Designing a minibinder for a bacterial hydrolase domain

The target is a bacterial phospholipase/carboxylesterase/thioesterase domain-containing protein.

Target sequence: MAARYPVDRTRVLLTGMSDGATYALLCGFREGMPFTHLAPMCGVLHPILLANGDLGRARGRPVYLVHGALDWMFPIYTAHLARQALEAAGARLVYREVEDLSHTYPRDENPRVLDWLAADATA

Starting binder: SIVELNIMISTKEGKLFLAVVLLDKDTGEILALDVYEIDKEDGGFSLELFSDDKAYDELVEEIRSFFQ

Here is the predicted structure of the unmutated complex.
């Protein structure tokens, strides 16, 4: 029998918060990974990606980067560095800096991320 | 060490699911995997339990295959 819910392999989003977001950036676009989109929430861009050239895998790839302006764990300048590196690598980046957010899951971003994921094939 | 990852998937009919994965990032092993239906709402979404155990098992197997 055919699968009841055939997965759309053009829309497989890897997301995560904090360490999960850092992992998503580090590993999400590695060869063989099925993820088409990344949405790292309140994470960091591991410096090894700058040193080893692996960030080039983000070229042309959709990334939804979210960070709280008041984040005490990962200060906002780390998000600015990640943004700059992802843009320089050629990622199709949406950057969200949430003014009143600390190091907390950005729940209000969930519907925005879902809309972004649904609309990407038309962009 | 253990990391929590979330995977959002769409079906070809546009139905949305969220997988919550606990992964040992050193070995690549899945330690836990739960799948929920996403019900999109104004200003957010909610998560719903599956009513069809066979469909659940099929999605779990599909998502496990992502980490092979």
């Amino acid at each position: 029998m055919a699968a009841r819910y055939p997965v759309d392999r053009t829309r497989v989003l890897l997301t995560g918060m904090s360490d999960g977001a850092t992992y998503a950036l580090l590993c999400g676009f590695r060869e063989g990974m099925p993820f088409t989109h990344l949405a790292p929430m309140c994470g960091v861009l591991h410096p090894i990606l700058l040193a080893n050239g692996d960030l080039g895998r983000a070229r042309g790839r959709p990334v939804y980067l979210v960070h709280g302006a008041l984040d005490w764990m990962f200060p906002i300048y780390t998000a600015h560095l990640a943004r700059q590196a992802l843009e320089a690598a050629g990622a199709r980046l949406v950057y969200r800096e949430v003014e009143d957010l600390s190091h907390t899951y950005p729940r209000d971003e969930n519907p925005r991320v879902l809309d972004w994921l649904a609309a990407d094939a038309t962009a | 060490s253990i990391v929590e990852l979330n995977i959002m998937i769409s079906t070809k009919e546009g139905k949305l699911f969220l997988a919550v994965v606990l992964l040992d990032k050193d070995t690549g092993e899945i330690l836990a995997l739960d799948v929920y239906e996403i019900d999109k709402e104004d200003g957010g979404f909610s998560l719903e339990l599956f009513s069809d155990d066979k469909a659940y098992d099929e999605l779990v197997e599909e998502i496990r295959s992502f980490f092979q």

All structures and binding effects here are computed predictions, not experimental measurements.

Q: What does T11S/K15E/F66M do to the starting binder?

A: Predicted binding is weaker, so the start remains the baseline. Binder strand positions 11 and 15 still touch target Y5. In the helix, M66 keeps the phenylalanine's contacts with target V12 and P34 and adds R9. The contacts don't explain the decline.

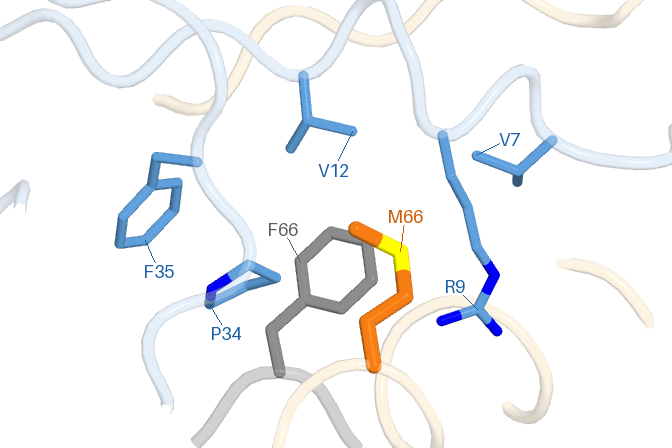
F66M near target V12 and P34, with the old side chain gray, the new one orange and target residues blue. Throughout, dashed lines are the polar contacts of just the one model drawn; the text goes by what most predictions agree on, which may be fewer bonds.

Q: How does N6Q/T11L/L23M fare?

A: It is computed to be unfavorable. Binder Q6 keeps the backbone hydrogen bond with target T15, M23 stays against target Y23, and L11 adds target V7. Binder K15 loses target Y5, but no cause stands out.

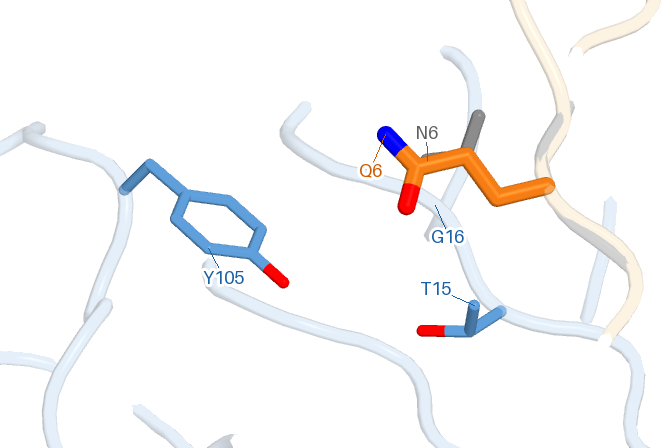
N6Q beside target T15, G16 and Y105.

Q: What about L16M/F17Y/F45A?

A: Predicted binding weakens. On the binder's second strand, M16 only grazes target L114 and Y17 loses target Y5. Alanine at loop position 45 gives up the ring's contacts with target N110 and L114. Reduced hydrophobic burial is a plausible cause.

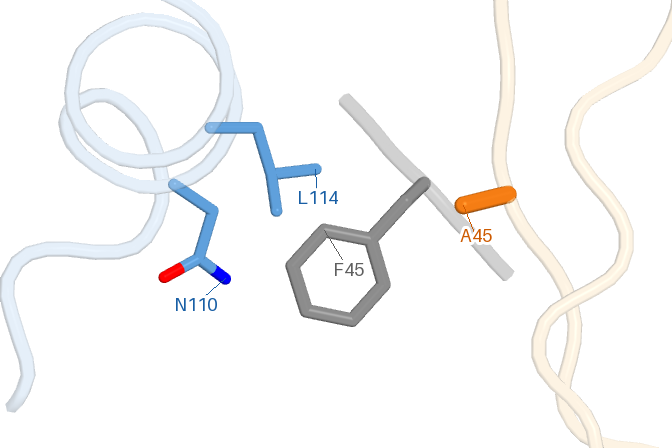
F45A near target N110 and L114.

Q: What comes of L5V/I7V/I9L, all in the binder's first strand?

A: Predicted binding is stronger, and this variant becomes the baseline. The changed residues keep their target partners: L14, G20 and Y23 for position 5, F35 for 7, and V7 for 9. Elsewhere, binder I38, F50 and F67 gain target L114, Y5 and L14, respectively. The smaller valines may let the binder settle closer, though no change is tested alone.

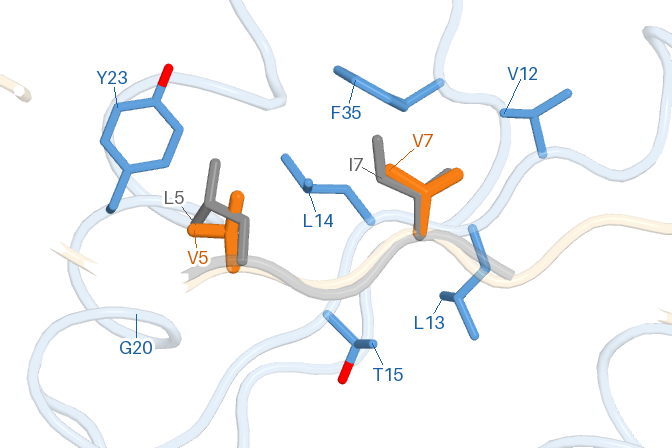
L5V and I7V near target L14, G20, Y23 and F35.

Q: What is the effect of K40E/D53I/E62D?

A: The variant is computed to be unfavorable. Reversing the charge at binder loop position 40 removes the salt bridge to target D115. In the helix, the shorter D62 hardly reaches target V7 or R9, losing its salt bridge too. Position 53 has no stable target contact either way, so the lost charge pairs are likelier causes.

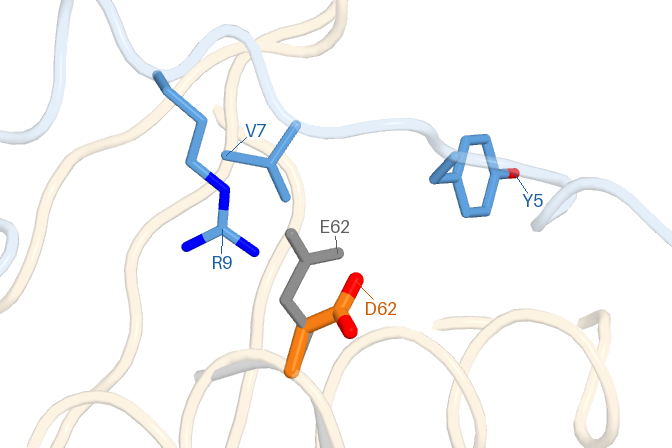
E62D near target Y5, V7 and R9.

Q: And F45R/L59M/F67A?

A: Predicted binding is much weaker. Binder R45 leaves target N110 and L114 and only brushes R107, while A67 loses target L14 and F35. M59 retains target Y5 and adds V7. Removing aromatic rings from separate patches probably does the damage.

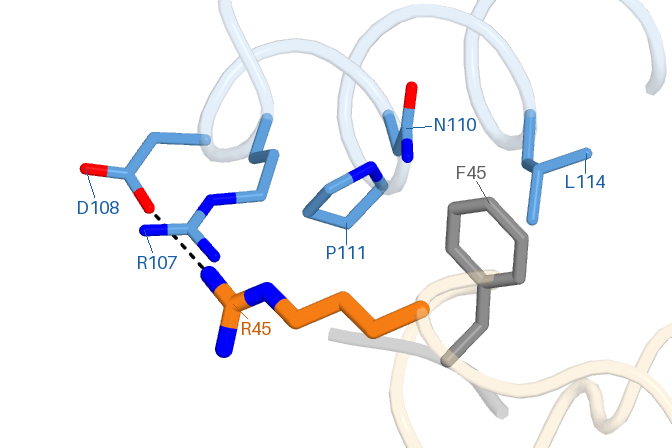
F45R near target R107, N110 and L114.

Q: How does S10K/L16V/F45Y compare?

A: Predicted binding is essentially unchanged, and the baseline stays. Binder K10 adds a backbone hydrogen bond with target R11. V16 only skims target L114, as leucine does in this baseline. Y45 keeps the ring's contacts, hydrogen-bonds to target N110 and reaches P111, yet the additions bring no net gain.

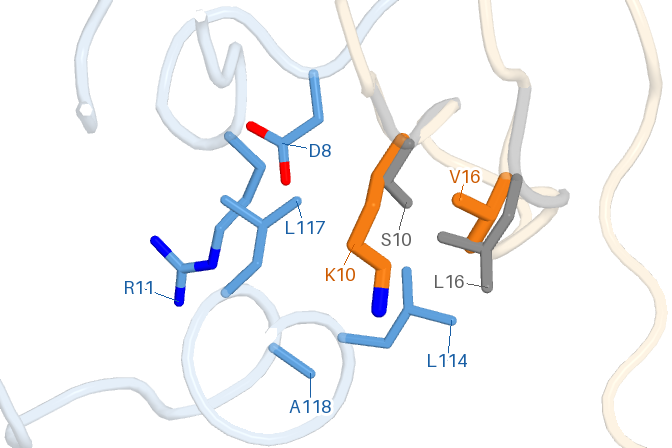
S10K and L16V near target D8, R11 and L114.

Q: What happens with N6Y/L23V/G44L?

A: The computed effect is strongly unfavorable. Binder Y6 still pairs with target T15 and adds G16, and V23 keeps target Y23. L44 makes no lasting contact, while binder I38 and F67 lose target L114 and L14. Replacing a flexible loop glycine or crowding the strand could shift the fit.

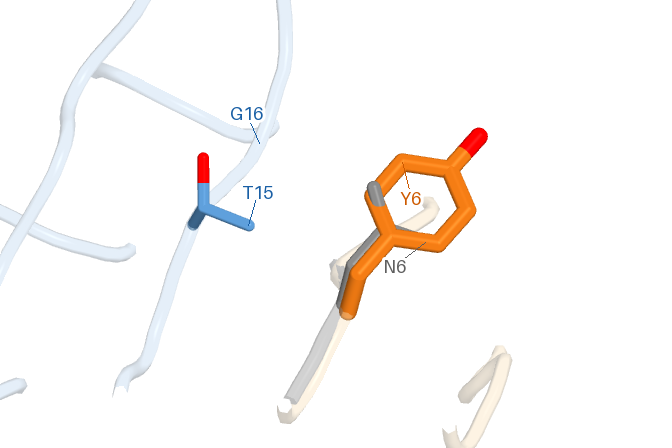
N6Y beside target T15 and G16.

Q: Where does E4V/K54N/F66L land?

A: Predicted binding is weaker. Binder positions 4 and 54 have little or no target contact before or after. F66 spans target V12, P34 and F35, whereas leucine reaches only P34. The binder's E62 salt bridge and F67's contact with target L14 also disappear, suggesting a loosened helix end.

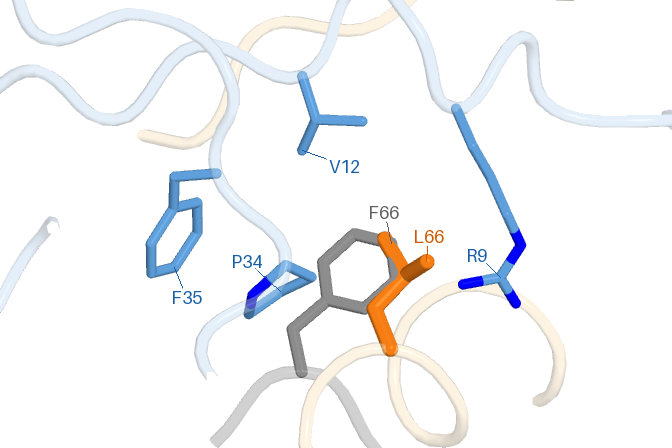
F66L near target V12, P34 and F35.

Q: What does K12V/K15R/F45W do?

A: The computed effect is about neutral, so the baseline stands. Binder V12 keeps its hydrogen bond with target P6, which uses the backbone and needs no lysine. R15 still meets target Y5, and W45 covers target N110 and L114 as phenylalanine does.

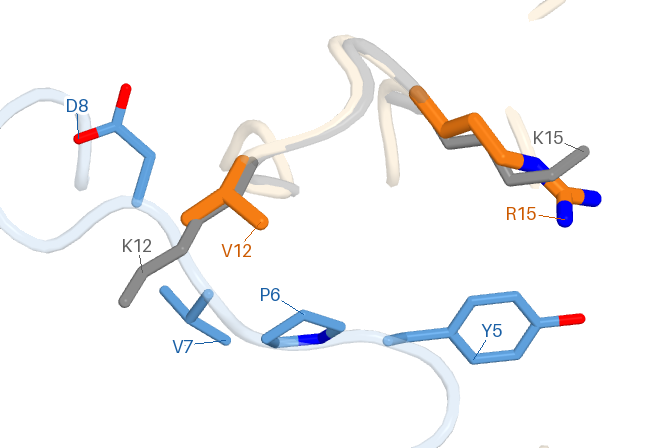
K12V and K15R near target Y5, P6 and D8.

Q: How about E4L/G43A/E62D?

A: Predicted binding declines. Binder L4 and A43 remain marginal to the interface. This time D62 keeps the salt bridge with target R9, but it again loses target V7. Glutamate's extra length may therefore matter alongside its charge.

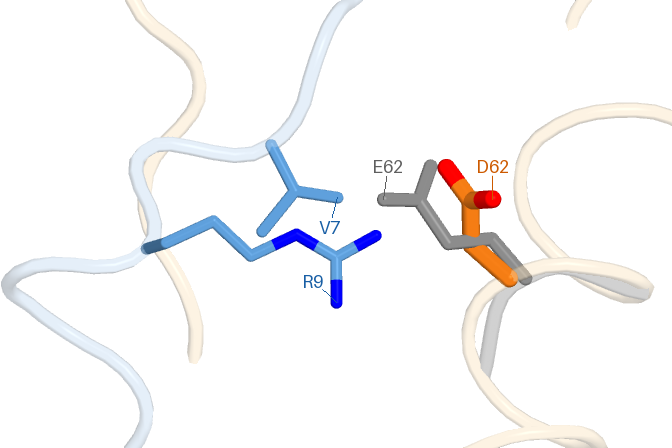
E62D near target V7 and R9.

Q: What follows from S10Q/L16Y/K40R?

A: The variant is computed to be favorable and becomes the baseline. Binder Q10 adds backbone and side-chain hydrogen bonding with target R11. Y16 rests against target L114, which leucine only grazes. R40 keeps the salt bridge to target D115, while also touching L114 and hydrogen-bonding to P111's backbone. Greater reach may help at each position, but the contributions cannot be separated.

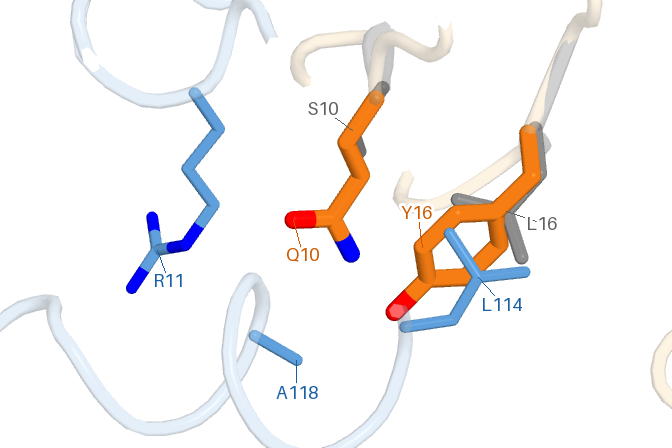
S10Q and L16Y near target R11, L114 and A118.

Q: What is the result of R40Y/E62K/F67Q?

A: Predicted binding drops sharply. Binder Y40 touches target P111 and L114 but cannot form a salt bridge with D115. K62 puts a positive charge near target R9, and polar Q67 loses target L14 and F35. Each change is a plausible contributor.

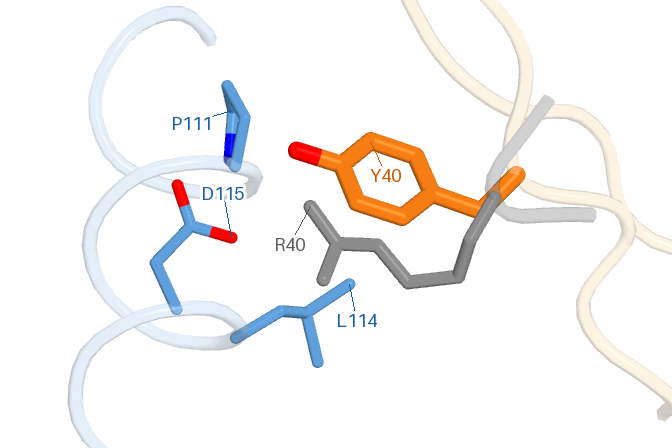
R40Y near target P111, L114 and D115.

Q: How does K12E/E58V/F67V perform?

A: It is computed to be highly unfavorable. Binder E12 keeps its backbone bond with target P6, but loses V7 and puts an acid beside target D8. V58 touches target R4 without glutamate's hydrogen bond to its backbone. V67 loses target L14 and scarcely reaches F35, suggesting that a small hydrophobic side chain is not enough.

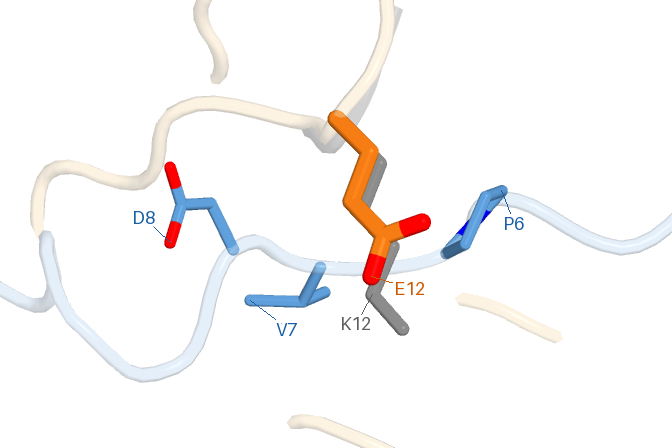
K12E near target P6, V7 and D8.

Q: What does G43Y/F45Y/L59Q bring?

A: Much weaker predicted binding. Binder Y43 takes over target N110 and L114, while Y45 moves to target Y105. Polar Q59 nearly loses target Y5. Since F45Y is tolerated in an earlier variant, the rearranged loop or the lost leucine seems more likely responsible.

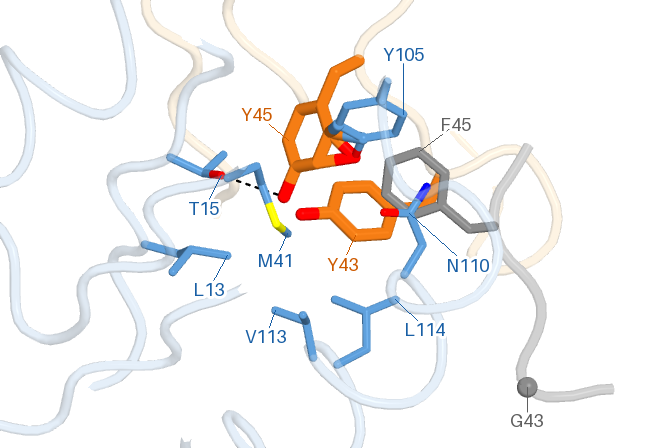
G43Y and F45Y near target Y105, N110 and L114, with the old binder laid onto the new pose.

Q: And E4M/M8I/E58V?

A: Predicted binding is weaker. Binder position 4 remains peripheral. Branched I8 keeps the backbone bond with target L13 but loses methionine's contact with target T15. V58 again lacks the hydrogen bond to target R4, and binder L59 and F67 lose target Y5 and L14. The cost may be spread across strand and helix.

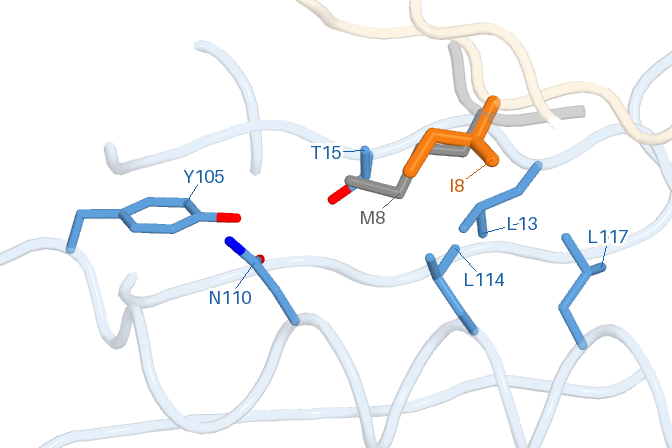
M8I near target L13, T15 and L114.

The best design carries L5V/I7V/I9L and S10Q/L16Y/K40R. Its predicted binding is much stronger than the start's, and its interface is modelled with confidence.

Final binder: SIVEVNVMLQTKEGKYFLAVVLLDKDTGEILALDVYEIDREDGGFSLELFSDDKAYDELVEEIRSFFQ

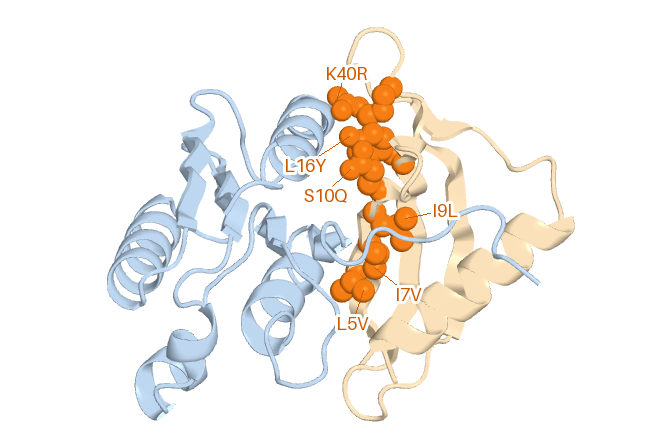
The final complex, with the target pale blue, the binder pale orange and side chains that differ from the start as orange spheres.

The predictions favor a binder strand whose backbone, at positions 6, 8, 10 and 12, pairs with target T15, L13, R11, D8 and P6. Along it they favor valines at 5 and 7, methionine at 8, leucine at 9 and glutamine at 10. Around target L114, the preferred set is tyrosine at binder 16, an aromatic ring at 45, and arginine at 40 to reach target D115.

In the binder's helix, the predictions favor leucine at 59 against target Y5, glutamates at 58 and 62 for target R4 and R9, and phenylalanines at 66 and 67 over target V12, L14, P34 and F35. They argue against shrinking those rings, shortening E62, reversing the charges at 40 or 62, and replacing the loop glycines at 43 and 44. Every variant combines changes, so these preferences for single positions remain inferences.